# Refining a nanobody against the ribosomal silencing factor RsfS

The surface of RsfS that this nanobody covers spans a stretch of beta sheet, a methionine-bearing loop and a neighbouring helical segment. It is mostly hydrophobic, with a few acidic side chains. All structures and binding outcomes described here come from computation, not experiment.

The target, from Gammaproteobacteria: MQADEILSHAVEALEDVKGDKITVLEVGELTDMMDYMVICTGTSKRHVQSLGQNVVEHLKSNGLQPLGSEGREMGSEWVLVDLHDVVVHVMTEEARSFYDLEKLWDIKTREQ

The starting nanobody: EVQLVESGGGLVQAGGSLRLSCVASGISIKFHPLAWYRQPPGNERDWVATIYVTPYRLADSVKGRFTVSRDNAKNTLYLQMNSLEPEDTATYYCWDAAKGIWGQGTLVTVSS

Co-folded model of the target and the binder:
């Protein structure tokens, strides 16, 4: 499965469960570890878990076994899903603001 | 079973250099946001740096003197500290944001 295809499925899975602030960062020029990073906000810990779960299940249903996932346990504010060329991060608003992952990558590509 | 273990601390003269290591076991840190914090004697724990995959961000007080790197094959996070000042004296901790866990810390003492 090509990276663009994986990305489309991942975004669709997040949208189906009403993920908020879905942001796609094209990072293939900055690292060889992945082509895309997808960041999504969940409105609660349970919503974060549901979003992550649906990403995993949706990709499996389309023939892609995720390489791994982290943070799907109860009470987690952050889910990480490794989809080969695409890495998905789902987190609460508080966690997203605190770690500011988008700024790290966005700053490298857009300096003022 | 999940552990972060810091090492490389010690006594160093002002202007000197040290390299700290943080070795993770029981987890893969490949796509985990990682951070260095430090706690000066009698003070609160202060943020030093955050790294995700390749890019990293530093606190203003250490910019130009410290660098951060990681070695995924060794599951290890590094902090290179140059031009050390007495104000850099602290216990240094690594932090894994995805798991919400701290290392035990390694003491750095910078003498004048």
């Amino acid at each position: 499965m090509q990276a663009d295809e994986i990305l489309s499925h991942a975004v669709e899975a997040l949208e189906d469960v009403k993920g908020d602030k879905i942001t796609v960062l094209e990072v293939g020029e900055l690292t060889d570890m992945m082509d895309y990073m997808v960041i999504c906000t969940g409105t609660s810990k349970r919503h974060v878990q549901s979003l992550g779960q649906n990403v995993v299940e949706h990709l499996k249903s389309n023939g892609l076994q995720p390489l791994g996932s982290e943070g799907r346990e109860m009470g987690s504010e952050w889910v990480l899903v490794d989809l080969h060329d695409v890495v998905v991060h789902v987190m609460t608003e508080e966690a997203r603001s605190f770690y500011d992952l988008e700024k790290l990558w966005d700053i490298k590509t857009r300096e003022q | 079973e999940v552990q972060l273990v810091e090492s490389g601390g010690g006594l160093v003269q002002a202007g000197g250099s040290l390299r700290l290591s943080c070795v993770a076991s029981g987890i893969s840190i490949k796509f985990h946001p990682l951070a260095w914090y430090r706690q000066p004697p009698g003070n609160e724990r202060d943020w030093v740096a955050t790294i995700y995959v390749t890019p990293y961000r530093l606190a203003d007080s250490v910019k130009g003197r410290f660098t951060v790197s990681r070695d995924n094959a060794k599951n290890t996070l590094y902090l290179q500290m140059n031009s050390l000042e007495p104000e850099d004296t602290a216990t240094y901790y690594c932090w894994d944001a995805a798991k919400g866990i701290w290392g035990q810390g390694t003491l750095v003492t910078v003498s004048s």

Residues are numbered sequentially along each chain, not by an antibody scheme. Each step mutates the best binder so far, called the reference, and is judged against it. A mutation is carried forward only where stated.

## CDR loops across the sheet and helix

Step 1 changes Phe31 to Tyr in CDR1, where the phenyl ring lies against the target's Met33, Leu80, Asp82 and Val87. Within the binder, this change is predicted to decrease affinity for the target. The variant has no reliable bound model, but a hydroxyl may be hard to accommodate in this largely nonpolar patch.

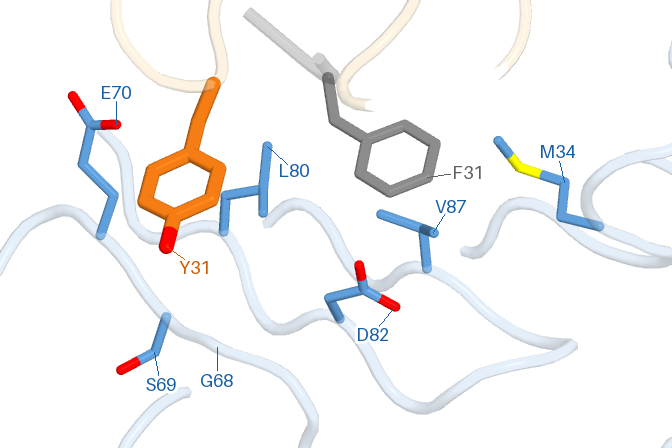
Phe31 to Tyr near target Leu80, Asp82 and Val87, with the old side chain gray, the new one orange and target residues blue. Here and below, any dashes link polar atoms that lie close in one sampled model; the description keeps to bonds found in a majority of the models.

Step 2 changes Ala98 to Phe in CDR3. The alanine only grazes the target's Trp78. The predicted binding outcome, with the reference as the point of comparison, is a gain, and this variant becomes the reference. The ring rests on target Glu70, Gly71, Trp78 and Leu80, and binder Thr54 gains a hydrogen bond to target Thr31. Glycine has no side chain, so it probably leaves a shelf that a flat ring can cover.

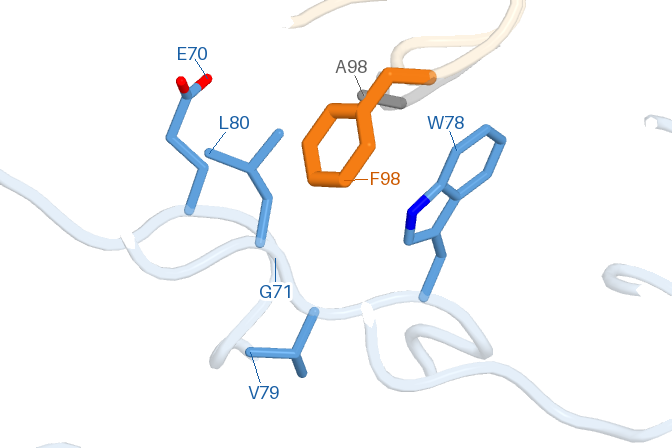
Ala98 to Phe, with target Glu70, Gly71, Trp78 and Leu80.

Step 3 changes Thr50 to Lys in CDR2, where threonine touches the target's helical Leu104. The short version of the prediction: likely worse binding. Lysine hardly reaches that leucine, and binder Phe98 loses contact with target Gly71. A long, charged side chain seems a poor partner for this nonpolar spot.

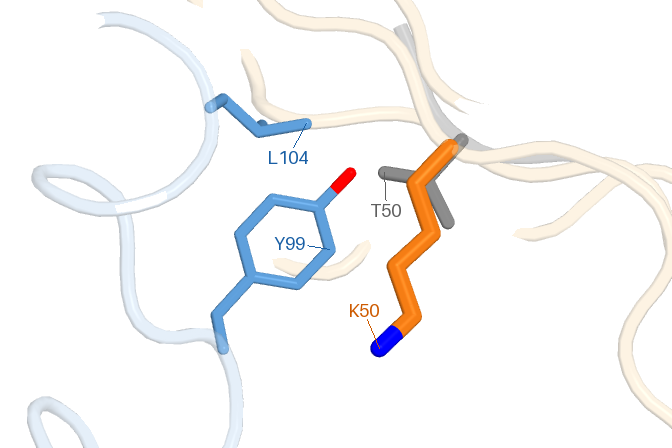
Thr50 to Lys, with target Tyr99 and Leu104.

Step 4 tries Phe31 to Tyr on the updated reference, where the ring still meets target Met33, Leu80, Asp82 and Val87. Predicted affinity turns out lower. Tyrosine keeps those partners and hydrogen-bonds to the backbone of Met33, but binder Thr50 and Tyr52 lose target Leu104 and Met34, respectively. Making room for the hydroxyl may cost more than its hydrogen bond returns.

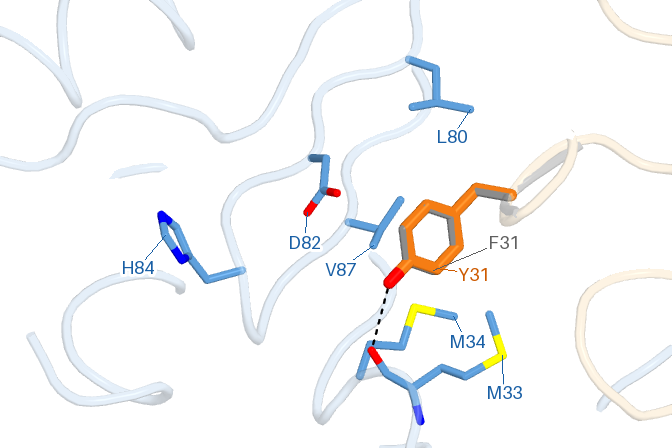
Phe31 to Tyr, with target Met33, Leu80, Asp82 and Val87.

Step 5 changes Phe98 to Trp, replacing the ring that covers target Glu70, Gly71, Trp78 and Leu80. This change is expected to decrease the binder's affinity. No dependable pose emerges, though one plausible reading is that the larger indole overfills the shelf.

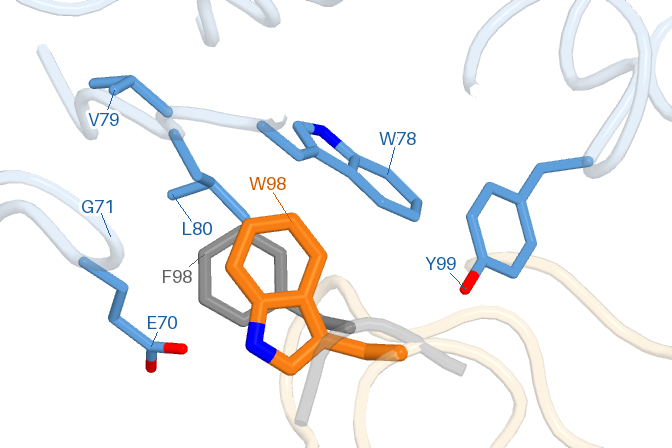
Phe98 to Trp, with target Glu70, Gly71, Trp78 and Leu80.

Step 6 changes Trp95 to Ile in CDR3, where tryptophan leans on the target's Tyr99. Against the reference, the computed outcome is a wash. Isoleucine makes no lasting contact with the target, which suggests that the tryptophan's contact contributes little.

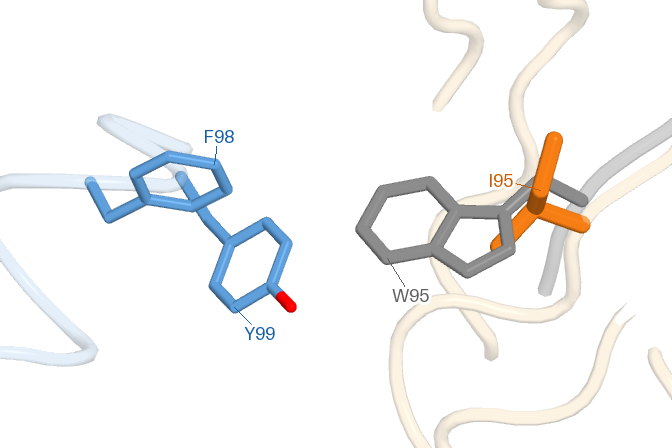
Trp95 to Ile, with the target's Phe98 and Tyr99.

## Between the methionines and the acidic edge

Step 7 changes Tyr52 to Ser in CDR2. The tyrosine sits against target Met34, Met37, His89 and Trp105, and hydrogen-bonds to His89. The short version: binding is predicted to worsen. The variant cannot be placed with confidence, and serine is probably too small to fill the space between sheet and helix.

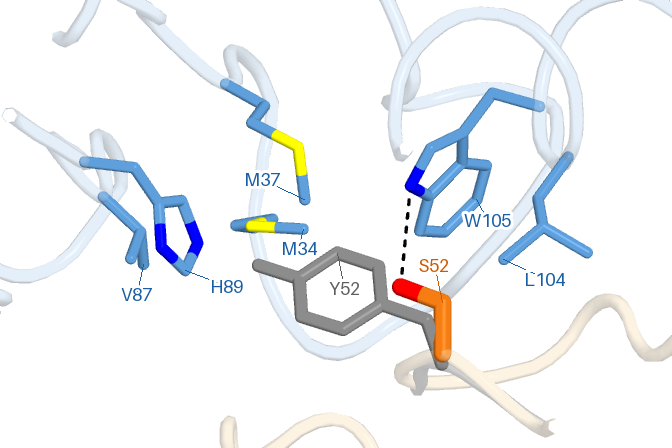
Tyr52 to Ser, with target Met34, Met37, His89 and Trp105.

Step 8 changes His32 to Lys in CDR1, where histidine hydrogen-bonds to the target's Glu70. Modelled affinity comes out lower. Lysine forms a salt bridge with Glu70 and touches target Leu80, while binder Phe31 reaches target Met34 and binder Lys99 pairs with target Glu73. However, binder Thr50 and Tyr52 again lose Leu104 and Met34. Exposed salt bridges often earn little because water competes for the charges, and these may not repay the lost packing.

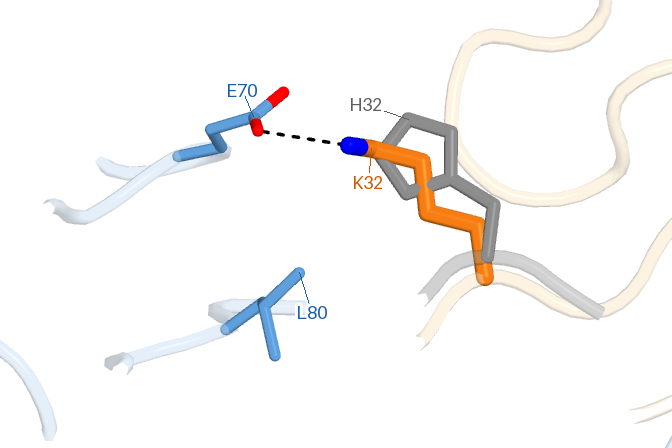
His32 to Lys, with target Glu70 and Leu80.

Step 9 changes Phe98 to Gly, removing the side chain that lies over target Glu70, Gly71, Trp78 and Leu80. The change is predicted to decrease affinity for the target. Glycine only brushes Trp78, although binder Trp95 picks up the target's own Phe98. Taken with alanine and tryptophan, this suggests that the shelf suits a side chain about the size of phenylalanine.

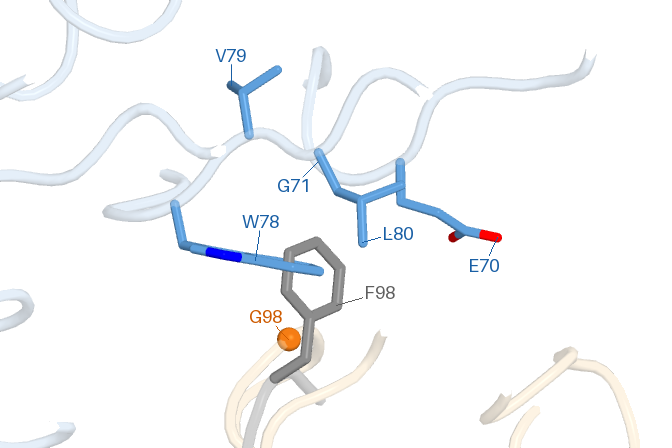
Binder Phe98 to Gly, with target Glu70, Gly71, Trp78 and Leu80.

Step 10 pairs Phe31 to Val with Pro33 to Glu in CDR1. The phenylalanine contacts target Met33, Leu80, Asp82 and Val87, and the proline contacts target Trp78 and Leu101. The predicted outcome for the pair is a loss. Valine retains only Leu80, while glutamate lies against target Tyr99 and Leu101. CDR2 gains contacts with the target's tail, from Thr109 to Glu111, but binder Tyr52 loses target Met34. Either the smaller side chain or the charge among hydrophobic residues could be responsible.

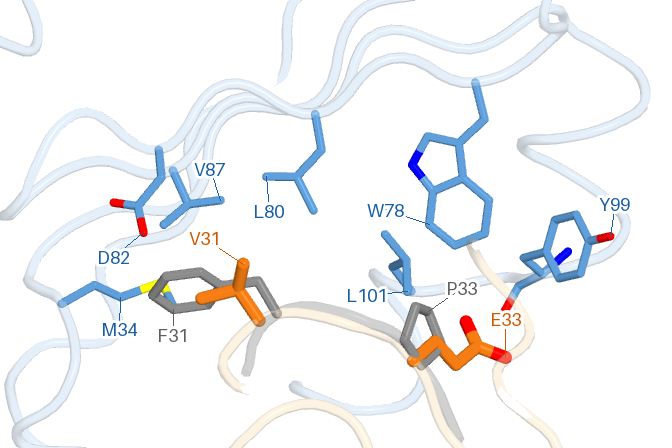
Phe31 to Val and Pro33 to Glu, with target Trp78, Leu80, Tyr99 and Leu101.

Step 11 combines Phe31 to Lys with Tyr52 to Ile. These rings occupy neighbouring patches, the first around target Met33 and Val87, the second around target Met37 and Trp105. In short, the prediction is much worse binding. There is no trustworthy pose. Removing both rings probably strips out central packing, though their shares cannot be separated.

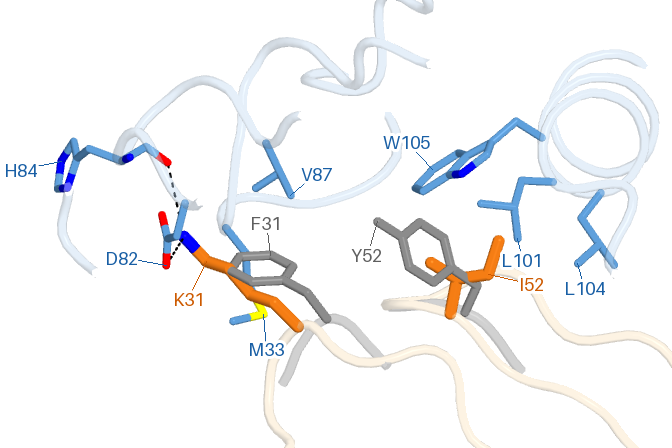
Phe31 to Lys and Tyr52 to Ile, with target Met33, Asp82, Val87 and Trp105.

## CDR2 and the target's helical face

Step 12 changes Thr54 to Glu in CDR2, where threonine hydrogen-bonds to the target's loop residue Thr31. Predicted affinity turns out essentially unchanged. Glutamate rests against Thr31 without the hydrogen bond, and binder Thr50 loses target Leu104. The position seems tolerant, perhaps because a charge here can stay in water.

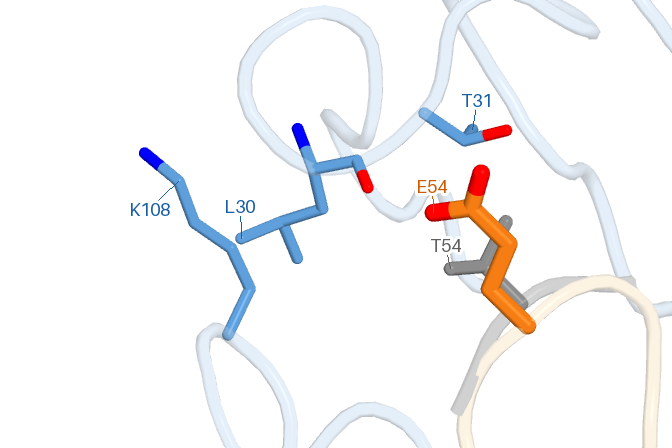
Thr54 to Glu, with target Leu30, Thr31 and Lys108.

Step 13 combines Thr50 to Val with Tyr52 to Ile. The threonine touches target Leu104, and the tyrosine meets target Met34, Met37, His89 and Trp105. Together the changes are predicted to decrease affinity sharply, and the bound arrangement is uncertain. Isoleucine offers neither a flat ring nor a hydrogen-bonding group. It also features in step 11, which makes it a suspect, but it is never tested alone.

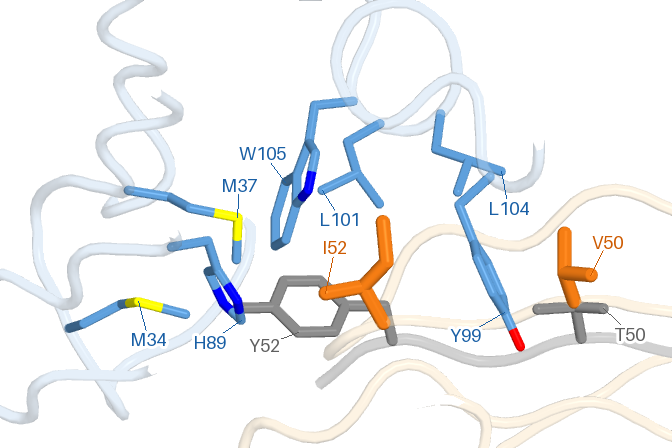
Thr50 to Val and Tyr52 to Ile, with target Met37, His89, Leu104 and Trp105.

Step 14 pairs Pro33 to Asn with Val53 to Phe. Proline lies on target Trp78 and Leu101, while valine, in CDR2, fits against target Thr31, Met33 and Trp105. Relative to the reference, the computed outcome is a large loss. With no convincing pose, a polar amide in a hydrophobic site and a crowded phenyl ring both remain possible causes.

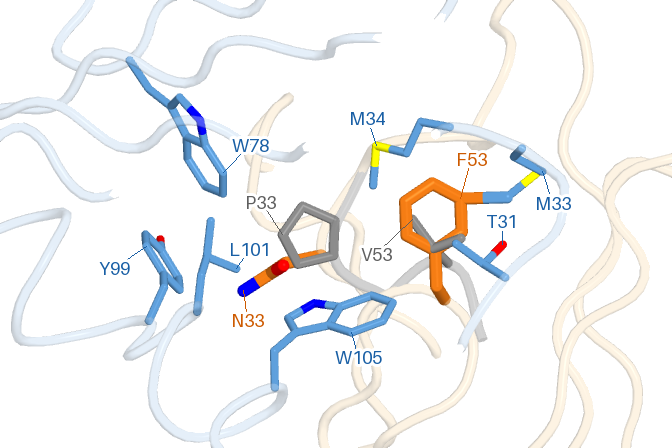
Pro33 to Asn and Val53 to Phe, with target Met33, Trp78, Leu101 and Trp105.

Step 15 changes Leu58 to Tyr, at a CDR2 position with no consistent target contact. The short version of the prediction: likely weaker binding. The variant gives no reliable pose, and the contacts do not explain the result.

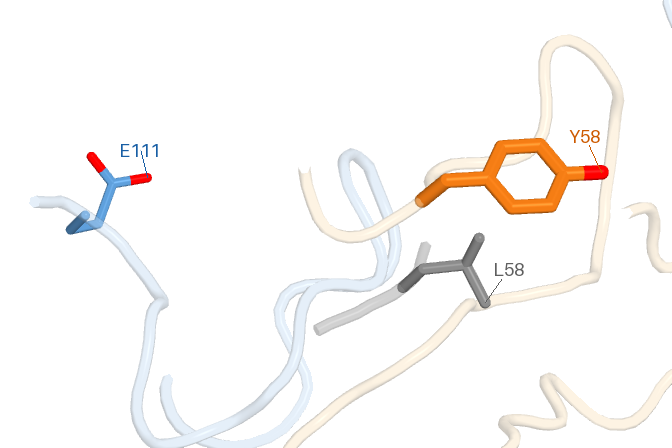
Leu58 to Tyr, with target Glu111.

Step 16 combines Tyr52 to His with Pro55 to Ala in CDR2. The tyrosine contacts target Met34, Met37, His89 and Trp105, and the proline contacts target Leu104, Trp105 and Lys108. Predicted affinity turns out higher, and both mutations enter the reference. Histidine sits against Met37 and target Leu101 and hydrogen-bonds to Trp105, while alanine keeps Leu104 and Trp105. Binder Thr54 shifts its hydrogen bond from target Thr31 to the backbone of target Leu30. A compact polar ring and a less constrained backbone may let the loop settle more comfortably, but neither mutation can be credited alone.

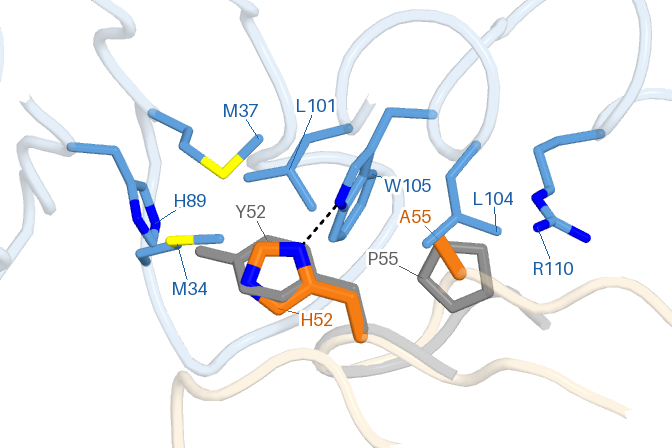
Tyr52 to His and Pro55 to Ala, with target Met37, Leu101, Leu104 and Trp105.

## The aromatic patch and the rim

Step 17 changes Pro33 to Leu in CDR1, where proline touches target Trp78 and Leu101. Within the binder, this change is predicted to increase affinity greatly, and the variant becomes the reference. Leucine keeps both partners and adds target Tyr99. It probably fills the hydrophobic hollow more completely. Glutamate also reaches Tyr99 in step 10, so nonpolar character may matter as well as reach, although that variant carries a second mutation.

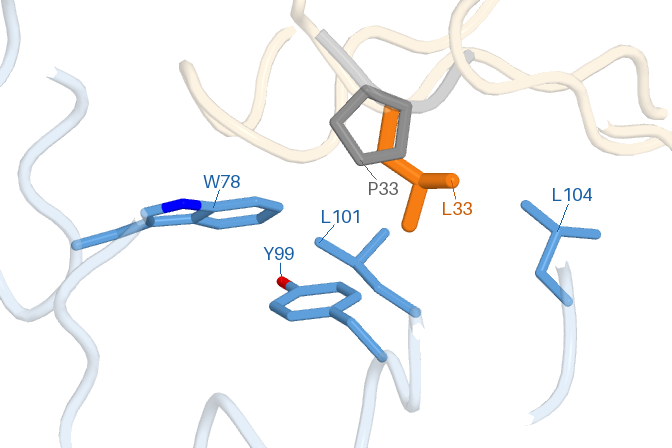
Pro33 to Leu, with target Trp78, Tyr99 and Leu101.

Step 18 changes Tyr56 to Phe in CDR2, where tyrosine just skims target Leu104. The modelled binding outcome is a wash. Phenylalanine lies against target Glu111 and Gln112, with a backbone-to-backbone hydrogen bond to Glu111. Binder Arg57 packs against and hydrogen-bonds to target Thr109, while binder Phe31 loses target Met34. Chain ends are often mobile, so contacts with this tail may be worth little.

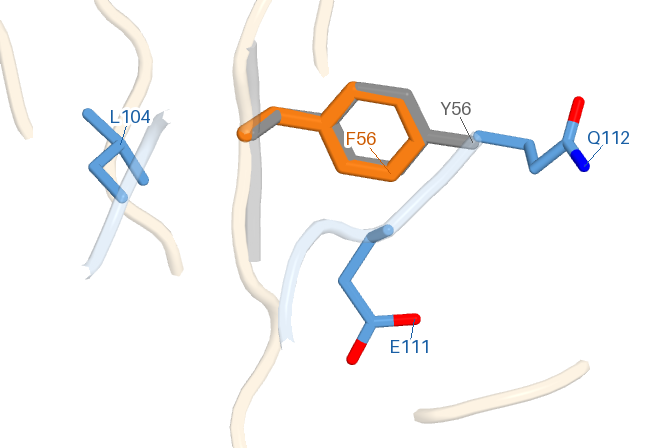
Tyr56 to Phe, with target Leu104, Glu111 and Gln112.

Step 19 changes the binder's Lys99 to Tyr in CDR3, where lysine makes only glancing contact with target Glu70. The short version: binding is predicted to be much worse. No secure pose emerges, and so light a contact does not explain so large a drop. The lysine may offer longer-range attraction to the acidic edge or help shape the loop.

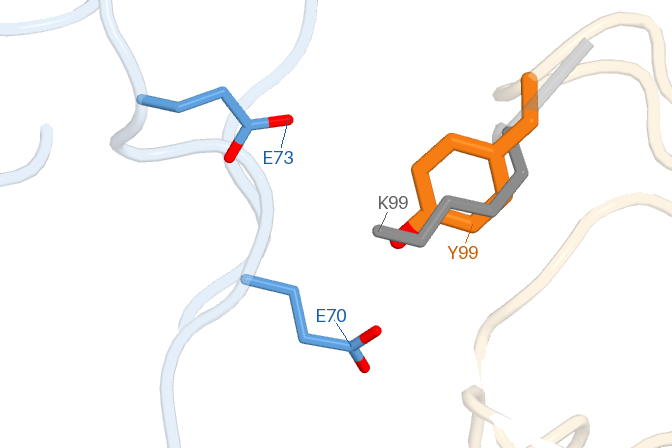
Binder Lys99 to Tyr, overlaid on the reference pose, with target Glu70 and Glu73.

## What the RsfS surface asks of a binder

The best design overall is the one from step 17, carrying Pro33 to Leu, Tyr52 to His, Pro55 to Ala and Ala98 to Phe. It is predicted to bind far better than the starting nanobody, and its interface is modelled with confidence.

Its sequence: EVQLVESGGGLVQAGGSLRLSCVASGISIKFHLLAWYRQPPGNERDWVATIHVTAYRLADSVKGRFTVSRDNAKNTLYLQMNSLEPEDTATYYCWDAFKGIWGQGTLVTVSS

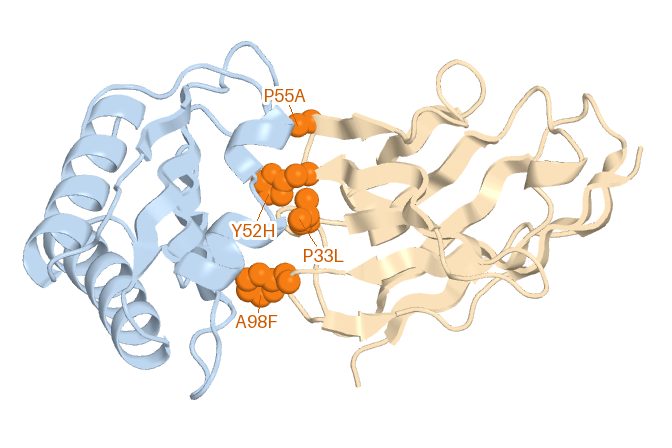
The whole final complex, with the target pale blue, the binder pale orange and the side chains that differ from the start as orange spheres.

The predictions favor well-fitted hydrophobic side chains across the sheet and helix. Binder position 31 does best with phenylalanine against target Met33, Leu80 and Val87. Position 33 favors leucine among target Trp78, Tyr99 and Leu101, and position 98 favors phenylalanine over target Gly71 and Trp78. In CDR2, the preferred combination is histidine at 52, hydrogen-bonded to target Trp105, with alanine at 55 and the original Val53 beside them. Near the target's acidic edge, the predictions favor keeping binder His32 and Lys99, while binder positions 54, 56 and 95 tolerate the substitutions tried.

The predictions argue against a hydroxyl on the ring at binder position 31, a much smaller or a larger side chain at 98, loss of the ring at 52, lysine at 50 and tyrosine at 58. They also give little reason to chase extra salt bridges or contacts with the target's tail, particularly at the expense of packing on the hydrophobic centre.